Designing a minibinder for an archaeal DALR domain protein

The target is a cysteinyl-tRNA synthetase class Ia DALR domain-containing protein from Archaea.

Target sequence: MDFSFEAMEEAKSAVARVYNFLAEAERIPAEVNPADPEFPQFLAKEKERFHAELQDDFNTPGGLAVIQEIISEAYRRNDPGAMRQAAQVVRELGRPLGLFQGEGAPTELGKLSEELLDLVVELRTILRKKKNFALADMIREKLGKLGVELRDGPEGTRWVLRT

Starting minibinder: DEEEEDDRIKKILKKIAARLRKAFRNSGSFSKDDKEILKKLKELVFEIRFALIDYLIEEKKKQ

Co-folded model of the target and the binder:
């Protein structure tokens, strides 16, 4: 099995992109439904495509490509319910690949980090409401230096880890 | 309500401090990489806390 440096960097980037998606999407409550009621059918068809790829001589590159397509479609729809359901499926499909199971199972430090980041984002939201933009920008800047990117949206602000 | 929002800020700061203190008490079993992450989280929290304490003191002077 020969790995080029370029192939290894591409694989690292693809896996990192999936983990970044999961970190963002799993913050969305599971009760939020997709806007398109046919989105679960899309996911079911992609699951079948994934299994067909693995049945074809355990085609892992093909399986990963299906996972990336699920993520791309979830982002294209810009729909929290779709993103949340897609995250569930990505976790499920990653299992036979031995991928996407870690990091989503929080350690004690991981739980603390998520709690602290959620609280810091709440502080920033309050400061923006009070029009203290200087302190709010300071918080965003410091989070950015730690590799934490903020995503402002109609449902409020969320944080994700930068790849 | 300005006073209610300032009380929320104080409560959140207390929660952050309590969680961070607990993590440091339990950090003896953390890996080297995890200890470094915890240290960076502590530094972030302290910088934010200092800035917010200054803000809250200035808001009190206006009352």

All structures and binding outcomes here are computational predictions, and none has been measured.

What does F30Y do to the starting design, our current lead? The binder's Phe30 sits in the loop between its two helices, against target Leu109. The substitution is predicted to leave the stability of the complex about the same. Tyrosine keeps that contact, so its added hydroxyl seems to offer little, and phenylalanine stays.

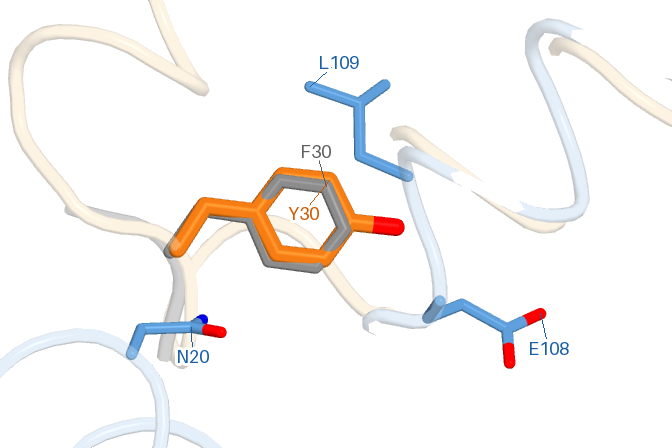
F30Y near target Glu108 and Leu109, with the old side chain in gray, the new one in orange and target residues in blue. In every panel, a dashed line is a polar contact in that particular model; only those that persist from model to model count as bonds in the text.

How about I37L, in the binder's second helix? Ile37 also leans on target Leu109. Again, predicted stability hardly moves. Leucine reaches the same partner, suggesting that either branching pattern suits this nonpolar contact, and the lead is unchanged.

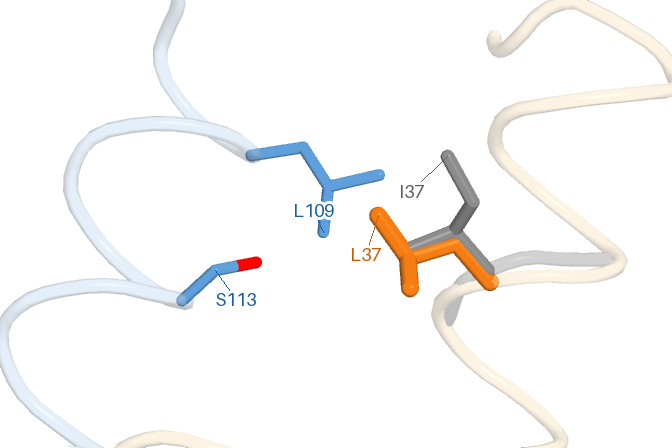
I37L beside target Leu109 and Ser113.

What happens with L20F/I48L, one substitution in each helix? The binder's Leu20 only grazes target Leu112 and Leu116, while its Ile48 rests against target Val120 and Ile139. This candidate is predicted to destabilize the complex and is dropped. Phe20 meets target Leu116, and Leu48 trades target Val120 for Leu123 while keeping Ile139. The new shapes may fit less well, though either substitution could be responsible.

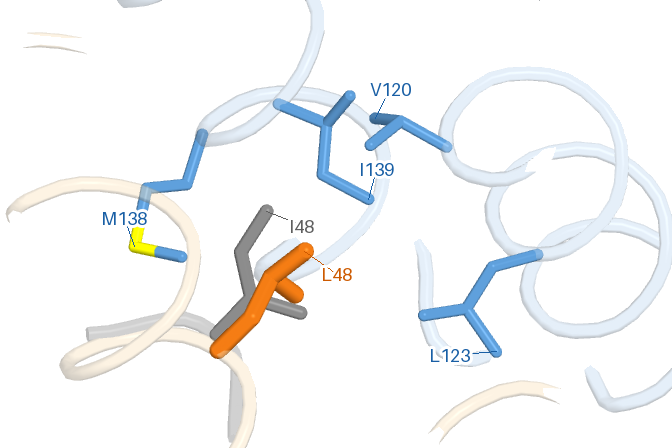
I48L among target Val120, Leu123, Met138 and Ile139.

How does I9F/F30M fare? In the first helix, binder Ile9 lies against target Leu123 and Ile126, while binder Phe30 covers target Leu109. The pair is predicted to destabilize the complex severely and is rejected. No reliable binding arrangement emerges, so the new contacts are unknown. A ring may crowd position 9, or methionine may replace the loop's aromatic side chain poorly.

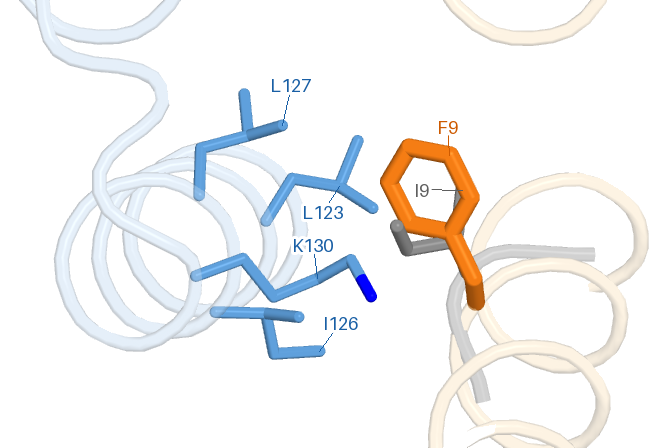
I9F with target Leu123, Ile126, Leu127 and Lys130.

Does side-chain length matter in E47D? The binder's Glu47, in the second helix, lies along target Lys142 and forms a salt bridge with it. The prediction shows essentially no change in stability. Aspartate preserves both interactions, so the shorter acid apparently reaches the flexible lysine well enough. The lead keeps glutamate.

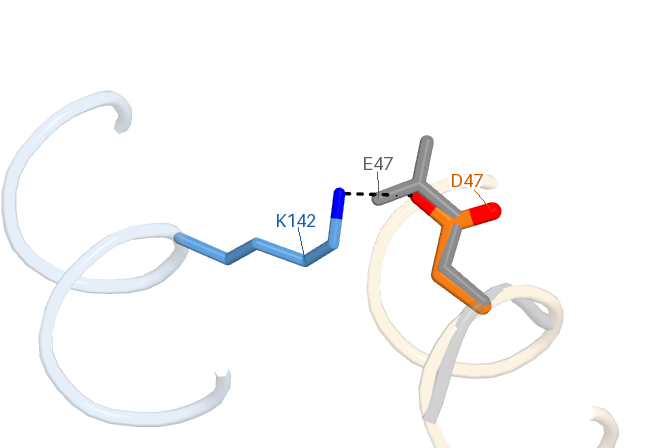
E47D next to target Lys142.

What about E2Q, near the binder's N-terminus? Glu2 makes only glancing contact with target Lys130. The complex is predicted to be about as stable as before. Gln2 forms a hydrogen bond to that lysine, but such a bond at an exposed helix end probably gains little over bonding to water. It is not adopted.

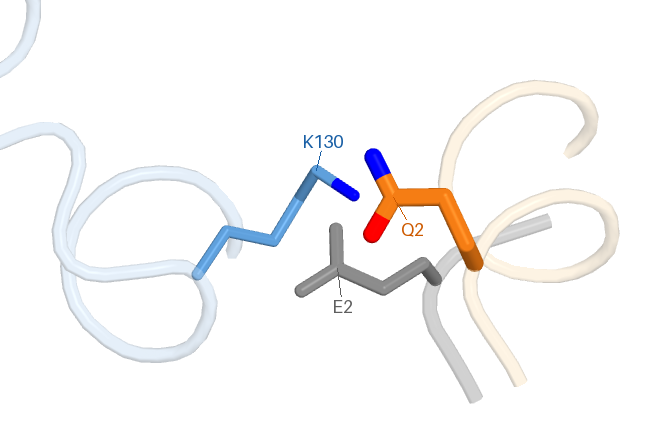
E2Q near target Lys130.

Where does R19Q/L52M take the design? Binder Arg19, in the first helix, forms a salt bridge with target Glu115, and binder Leu52, in the second, contacts target Leu123 and Leu127. Together the substitutions are predicted to destabilize the complex, so neither is kept. The model cannot place this binder with confidence. Glutamine gives up a charge pair and methionine is more flexible than leucine, but their effects cannot be separated.

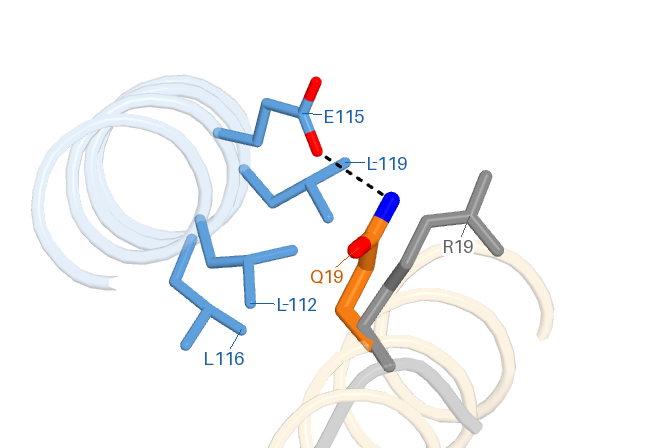
R19Q with target Leu112, Glu115, Leu116 and Leu119.

What comes of I12L/L44Q? The binder's Ile12 touches target Leu119, Glu122 and Leu123 from the first helix, and its Leu44 touches target Lys142, Leu143 and Leu146 from the second. This candidate is predicted to stabilize the complex substantially and becomes the current lead. Leu12 retains target Glu122 and Leu123, while Gln44 lies against target Lys142, Lys145 and Leu146. Binder Ile48 also gains target Lys142, and binder Tyr55 loses target Asn132. A polar amide may suit the neighboring lysines, although this pair alone cannot assign the credit.

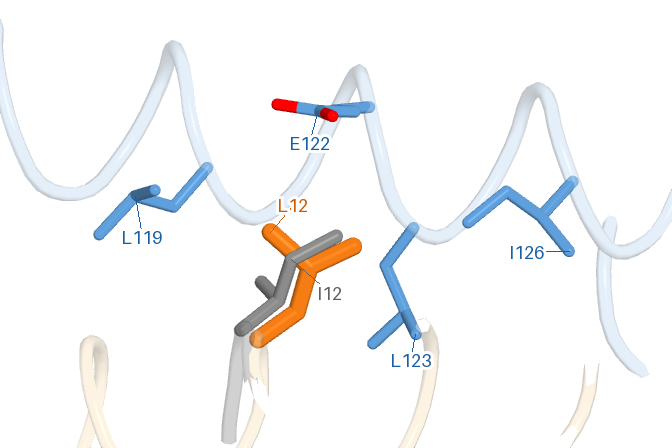
I12L among target Leu119, Glu122, Leu123 and Ile126.

How does the new lead respond to Q44W/E47Q? Binder Gln44 sits by target Lys142, Lys145 and Leu146, and binder Glu47 pairs its charge with that same Lys142. A large destabilization of the complex is predicted, with no trustworthy placement of the binder. Tryptophan's bulk, the removal of the negative charge, or both could explain it. Both substitutions are discarded.

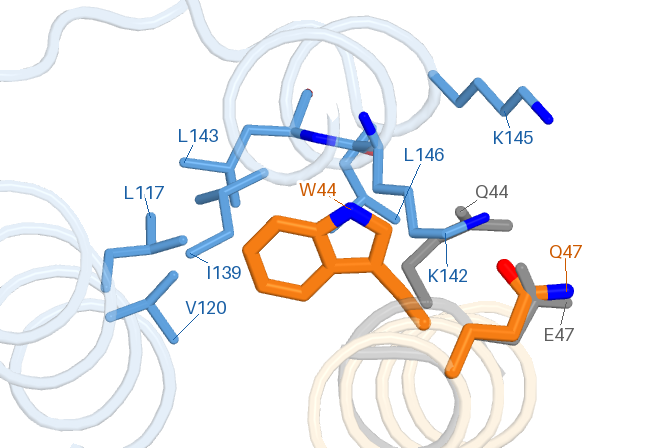
Q44W/E47Q near target Lys142, Leu143, Lys145 and Leu146.

What is the effect of L41A/I48G, both in the second helix? The binder's Leu41 contacts target Ser113 and Leu116, and its Ile48 now contacts target Ile139 and Lys142. The candidate is predicted to destabilize the complex sharply, leaving the lead in place. Its binding arrangement is too uncertain to interpret. Both substitutions strip away nonpolar surface, and glycine tends to loosen helices, so poorer packing and a less stable fold are both plausible.

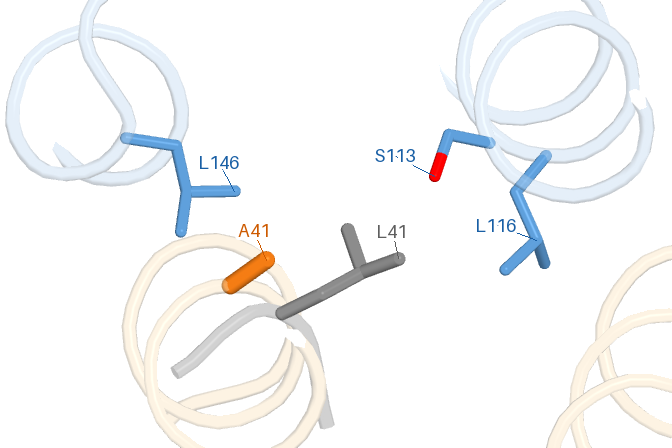
L41A with target Ser113, Leu116 and Leu146.

Does G28P make a difference? The binder's Gly28 ends the first helix and has no consistent partner on the target. Predicted stability stays roughly level. Proline makes no lasting contact either, and its rigid backbone seems to be tolerated at the end of the helix. Glycine remains in the lead.

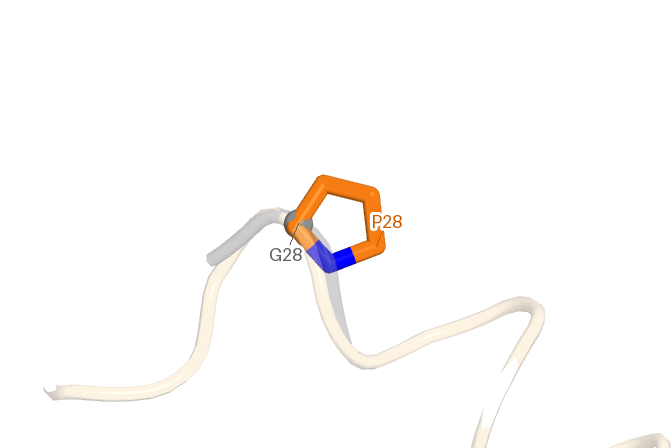
G28P, with no target residue close enough to be drawn.

What follows from L38M/Y55F? Along the second helix, binder Leu38 touches target Leu109, and binder Tyr55 lies against target Lys130 and Leu135. These substitutions are predicted to destabilize the complex and are set aside. Both new side chains keep the same partners, though binder Ile16 loses target Leu116. The contacts do not clearly explain the result. Tyrosine's hydroxyl, which hydrogen-bonds to target Lys130 in the starting design, might matter, but so might leucine's shape.

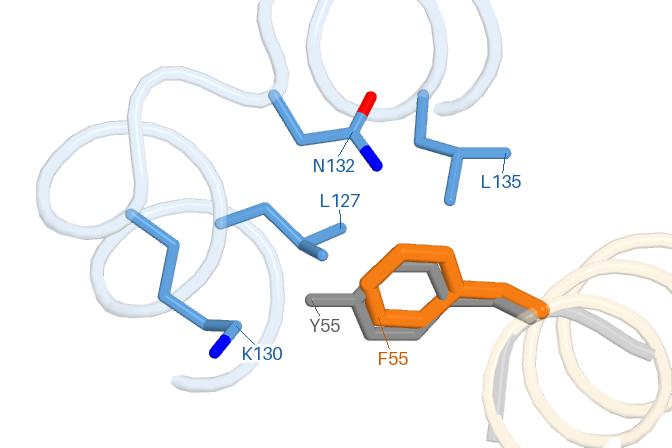
Y55F among target Leu127, Lys130, Asn132 and Leu135.

What if Q44L restores the original leucine while binder Leu12 stays? Gln44 currently contacts target Lys142, Lys145 and Leu146. The reversal is predicted to destabilize the complex greatly, so glutamine is retained. Leu44 returns to target Leu143 in place of Lys145, and the binder shifts. Its Tyr55 regains target Asn132, but its Ile16, Lys22 and Phe30 lose target Leu116, Leu112 and Glu108, respectively.

This single substitution points to Gln44 as the main source of the earlier gain. A modestly sized polar side chain probably suits this lysine-lined edge and lets the rest of the binder sit better.

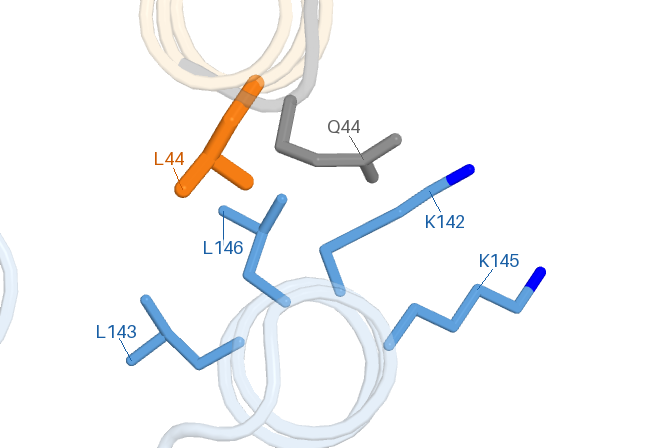
Q44L with target Lys142, Leu143, Lys145 and Leu146.

What does the smaller, more polar side chain of L12T bring? The binder's Leu12 rests against target Glu122 and Leu123. No appreciable change in stability is predicted, and leucine stays. Thr12 contacts target Leu119 and Leu123. Elsewhere, binder Glu5 and Ile16 gain contact with target Lys129 and Leu123, respectively, while binder Phe30 loses target Glu108. Position 12 seems forgiving, perhaps because small adjustments nearby compensate.

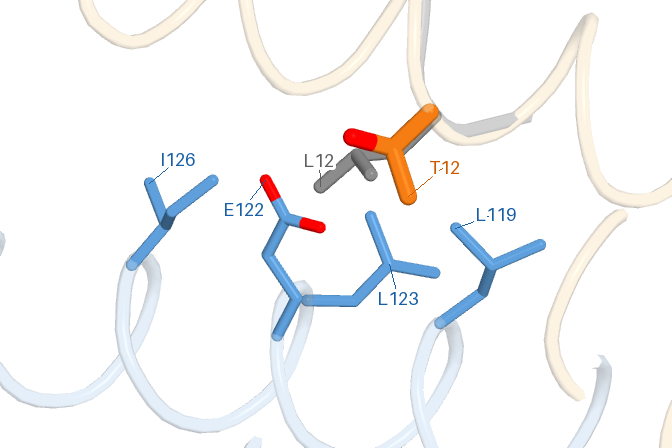
L12T among target Leu119, Glu122, Leu123 and Ile126.

How does E47D/I48M compare with the lead? Binder Glu47 holds the salt bridge to target Lys142, and binder Ile48 touches that lysine and target Ile139. The combination is predicted to destabilize the complex and is not carried forward. Asp47 keeps the bridge, and Met48 spreads across target Val120, Met138, Ile139, Lys142 and Leu143, while binder Leu41 loses target Ser113. Since E47D alone was neutral in the starting design, methionine is the likelier cause. Touching more residues need not mean fitting better.

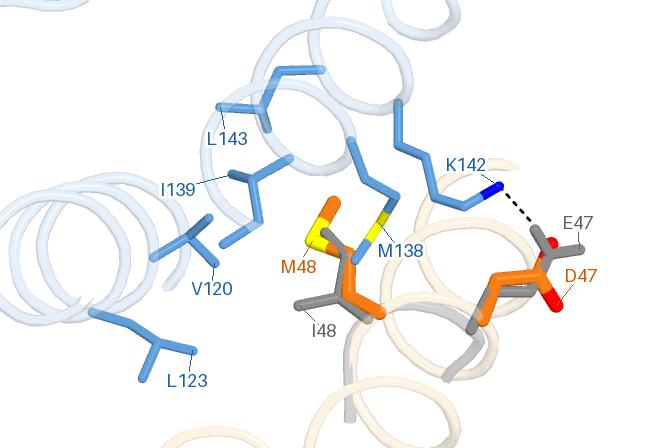
E47D/I48M with target Val120, Met138, Ile139, Lys142 and Leu143.

What happens under I16W/I37M? The binder's Ile16 faces target Leu116 and Leu119 from the middle of the first helix, and its Ile37 meets target Leu109. The predicted result is a strongly destabilized complex, so the lead stands. No dependable structure of the pair is obtained. Tryptophan may be too large to fit between the helices, although a contribution from Met37 cannot be excluded.

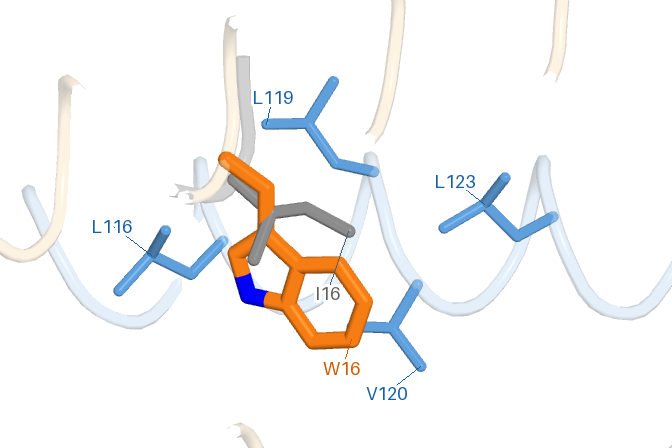
I16W with target Leu116, Leu119, Val120 and Leu123.

And R8Q/I16Y? Binder Arg8, in the first helix, forms a salt bridge with target Glu122 and touches target Ile126, while binder Ile16 lies against target Leu116 and Leu119. This pair too is predicted to destabilize the complex heavily and is dropped. The binder's position is again unresolved. Both candidates with an aromatic residue at 16 fare badly, which suggests limited room, but each carries another substitution, here one that removes a salt bridge.

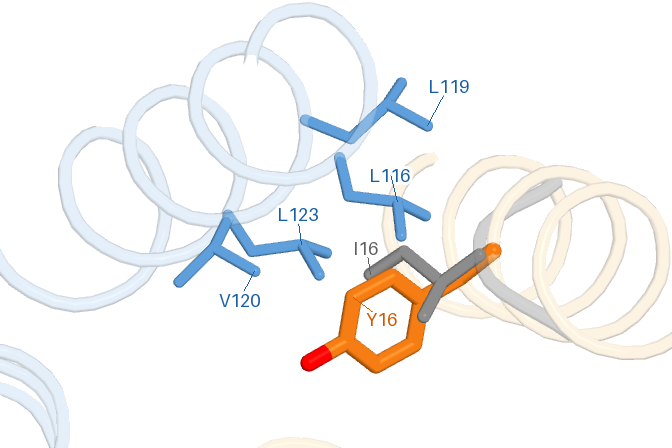
I16Y with target Leu116, Leu119, Val120 and Leu123.

What does R19I do? The binder's Arg19 forms its salt bridge with target Glu115 and, in the current lead, also touches target Leu116. The substitution is predicted to stabilize the complex and joins the lead. Ile19 nestles against target Leu112, Glu115 and Leu116. Binder Asp34 gains a hydrogen bond to target Thr107, while binder Leu41 loses target Ser113. Covering the leucines is probably worth more than an exposed salt bridge. The glutamine tried earlier, alongside L52M, gives up that charge without supplying a comparable nonpolar surface.

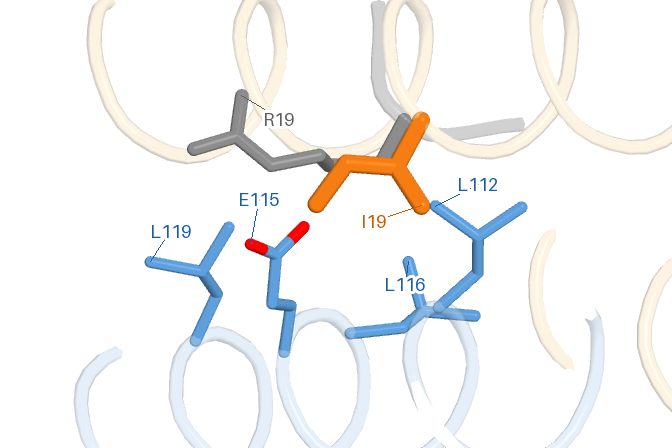
R19I among target Leu112, Glu115, Leu116 and Leu119.

The best design overall carries I12L/R19I/L44Q. It is predicted to form a much more stable complex than the starting design, with a confidently modelled interface.

Final minibinder: DEEEEDDRIKKLLKKIAAILRKAFRNSGSFSKDDKEILKKLKEQVFEIRFALIDYLIEEKKKQ

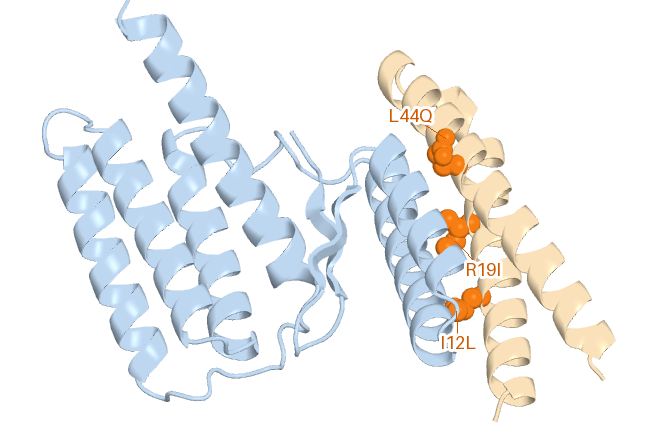
The whole final complex, with the target in pale blue, the binder in pale orange and the side chains that differ from the start as orange spheres.

For this target, the predictions favor two helices that cover its leucine-rich surface with aliphatic side chains. Binder Ile9, Leu12, Ile16 and Ile19 follow the strip from target Ile126 to Leu112, while binder Leu41, Ile48 and Leu52 meet target Leu116, Ile139 and Leu127, respectively. Binder Phe30, Ile37 and Leu38 gather around target Leu109, and binder Tyr55 covers target Lys130 and Leu135. The clearest preferences are nonpolar isoleucine at binder position 19 and polar glutamine at 44, beside target Lys142 and Lys145.

At the edges, the modelled interface pairs charges: binder Glu5 and Asp6 with target Lys130, binder Arg8 with target Glu122, and an acid of either length at binder position 47 with target Lys142. Binder positions 2, 12, 28, 30 and 37 each tolerate the single substitution tried there. The predictions argue against leucine at 44. More tentatively, because the evidence comes from paired substitutions, they also disfavor aromatic rings at 9, 16 and 44, shrinking the side chains at 41 and 48, and replacing Ile48 even with another nonpolar residue.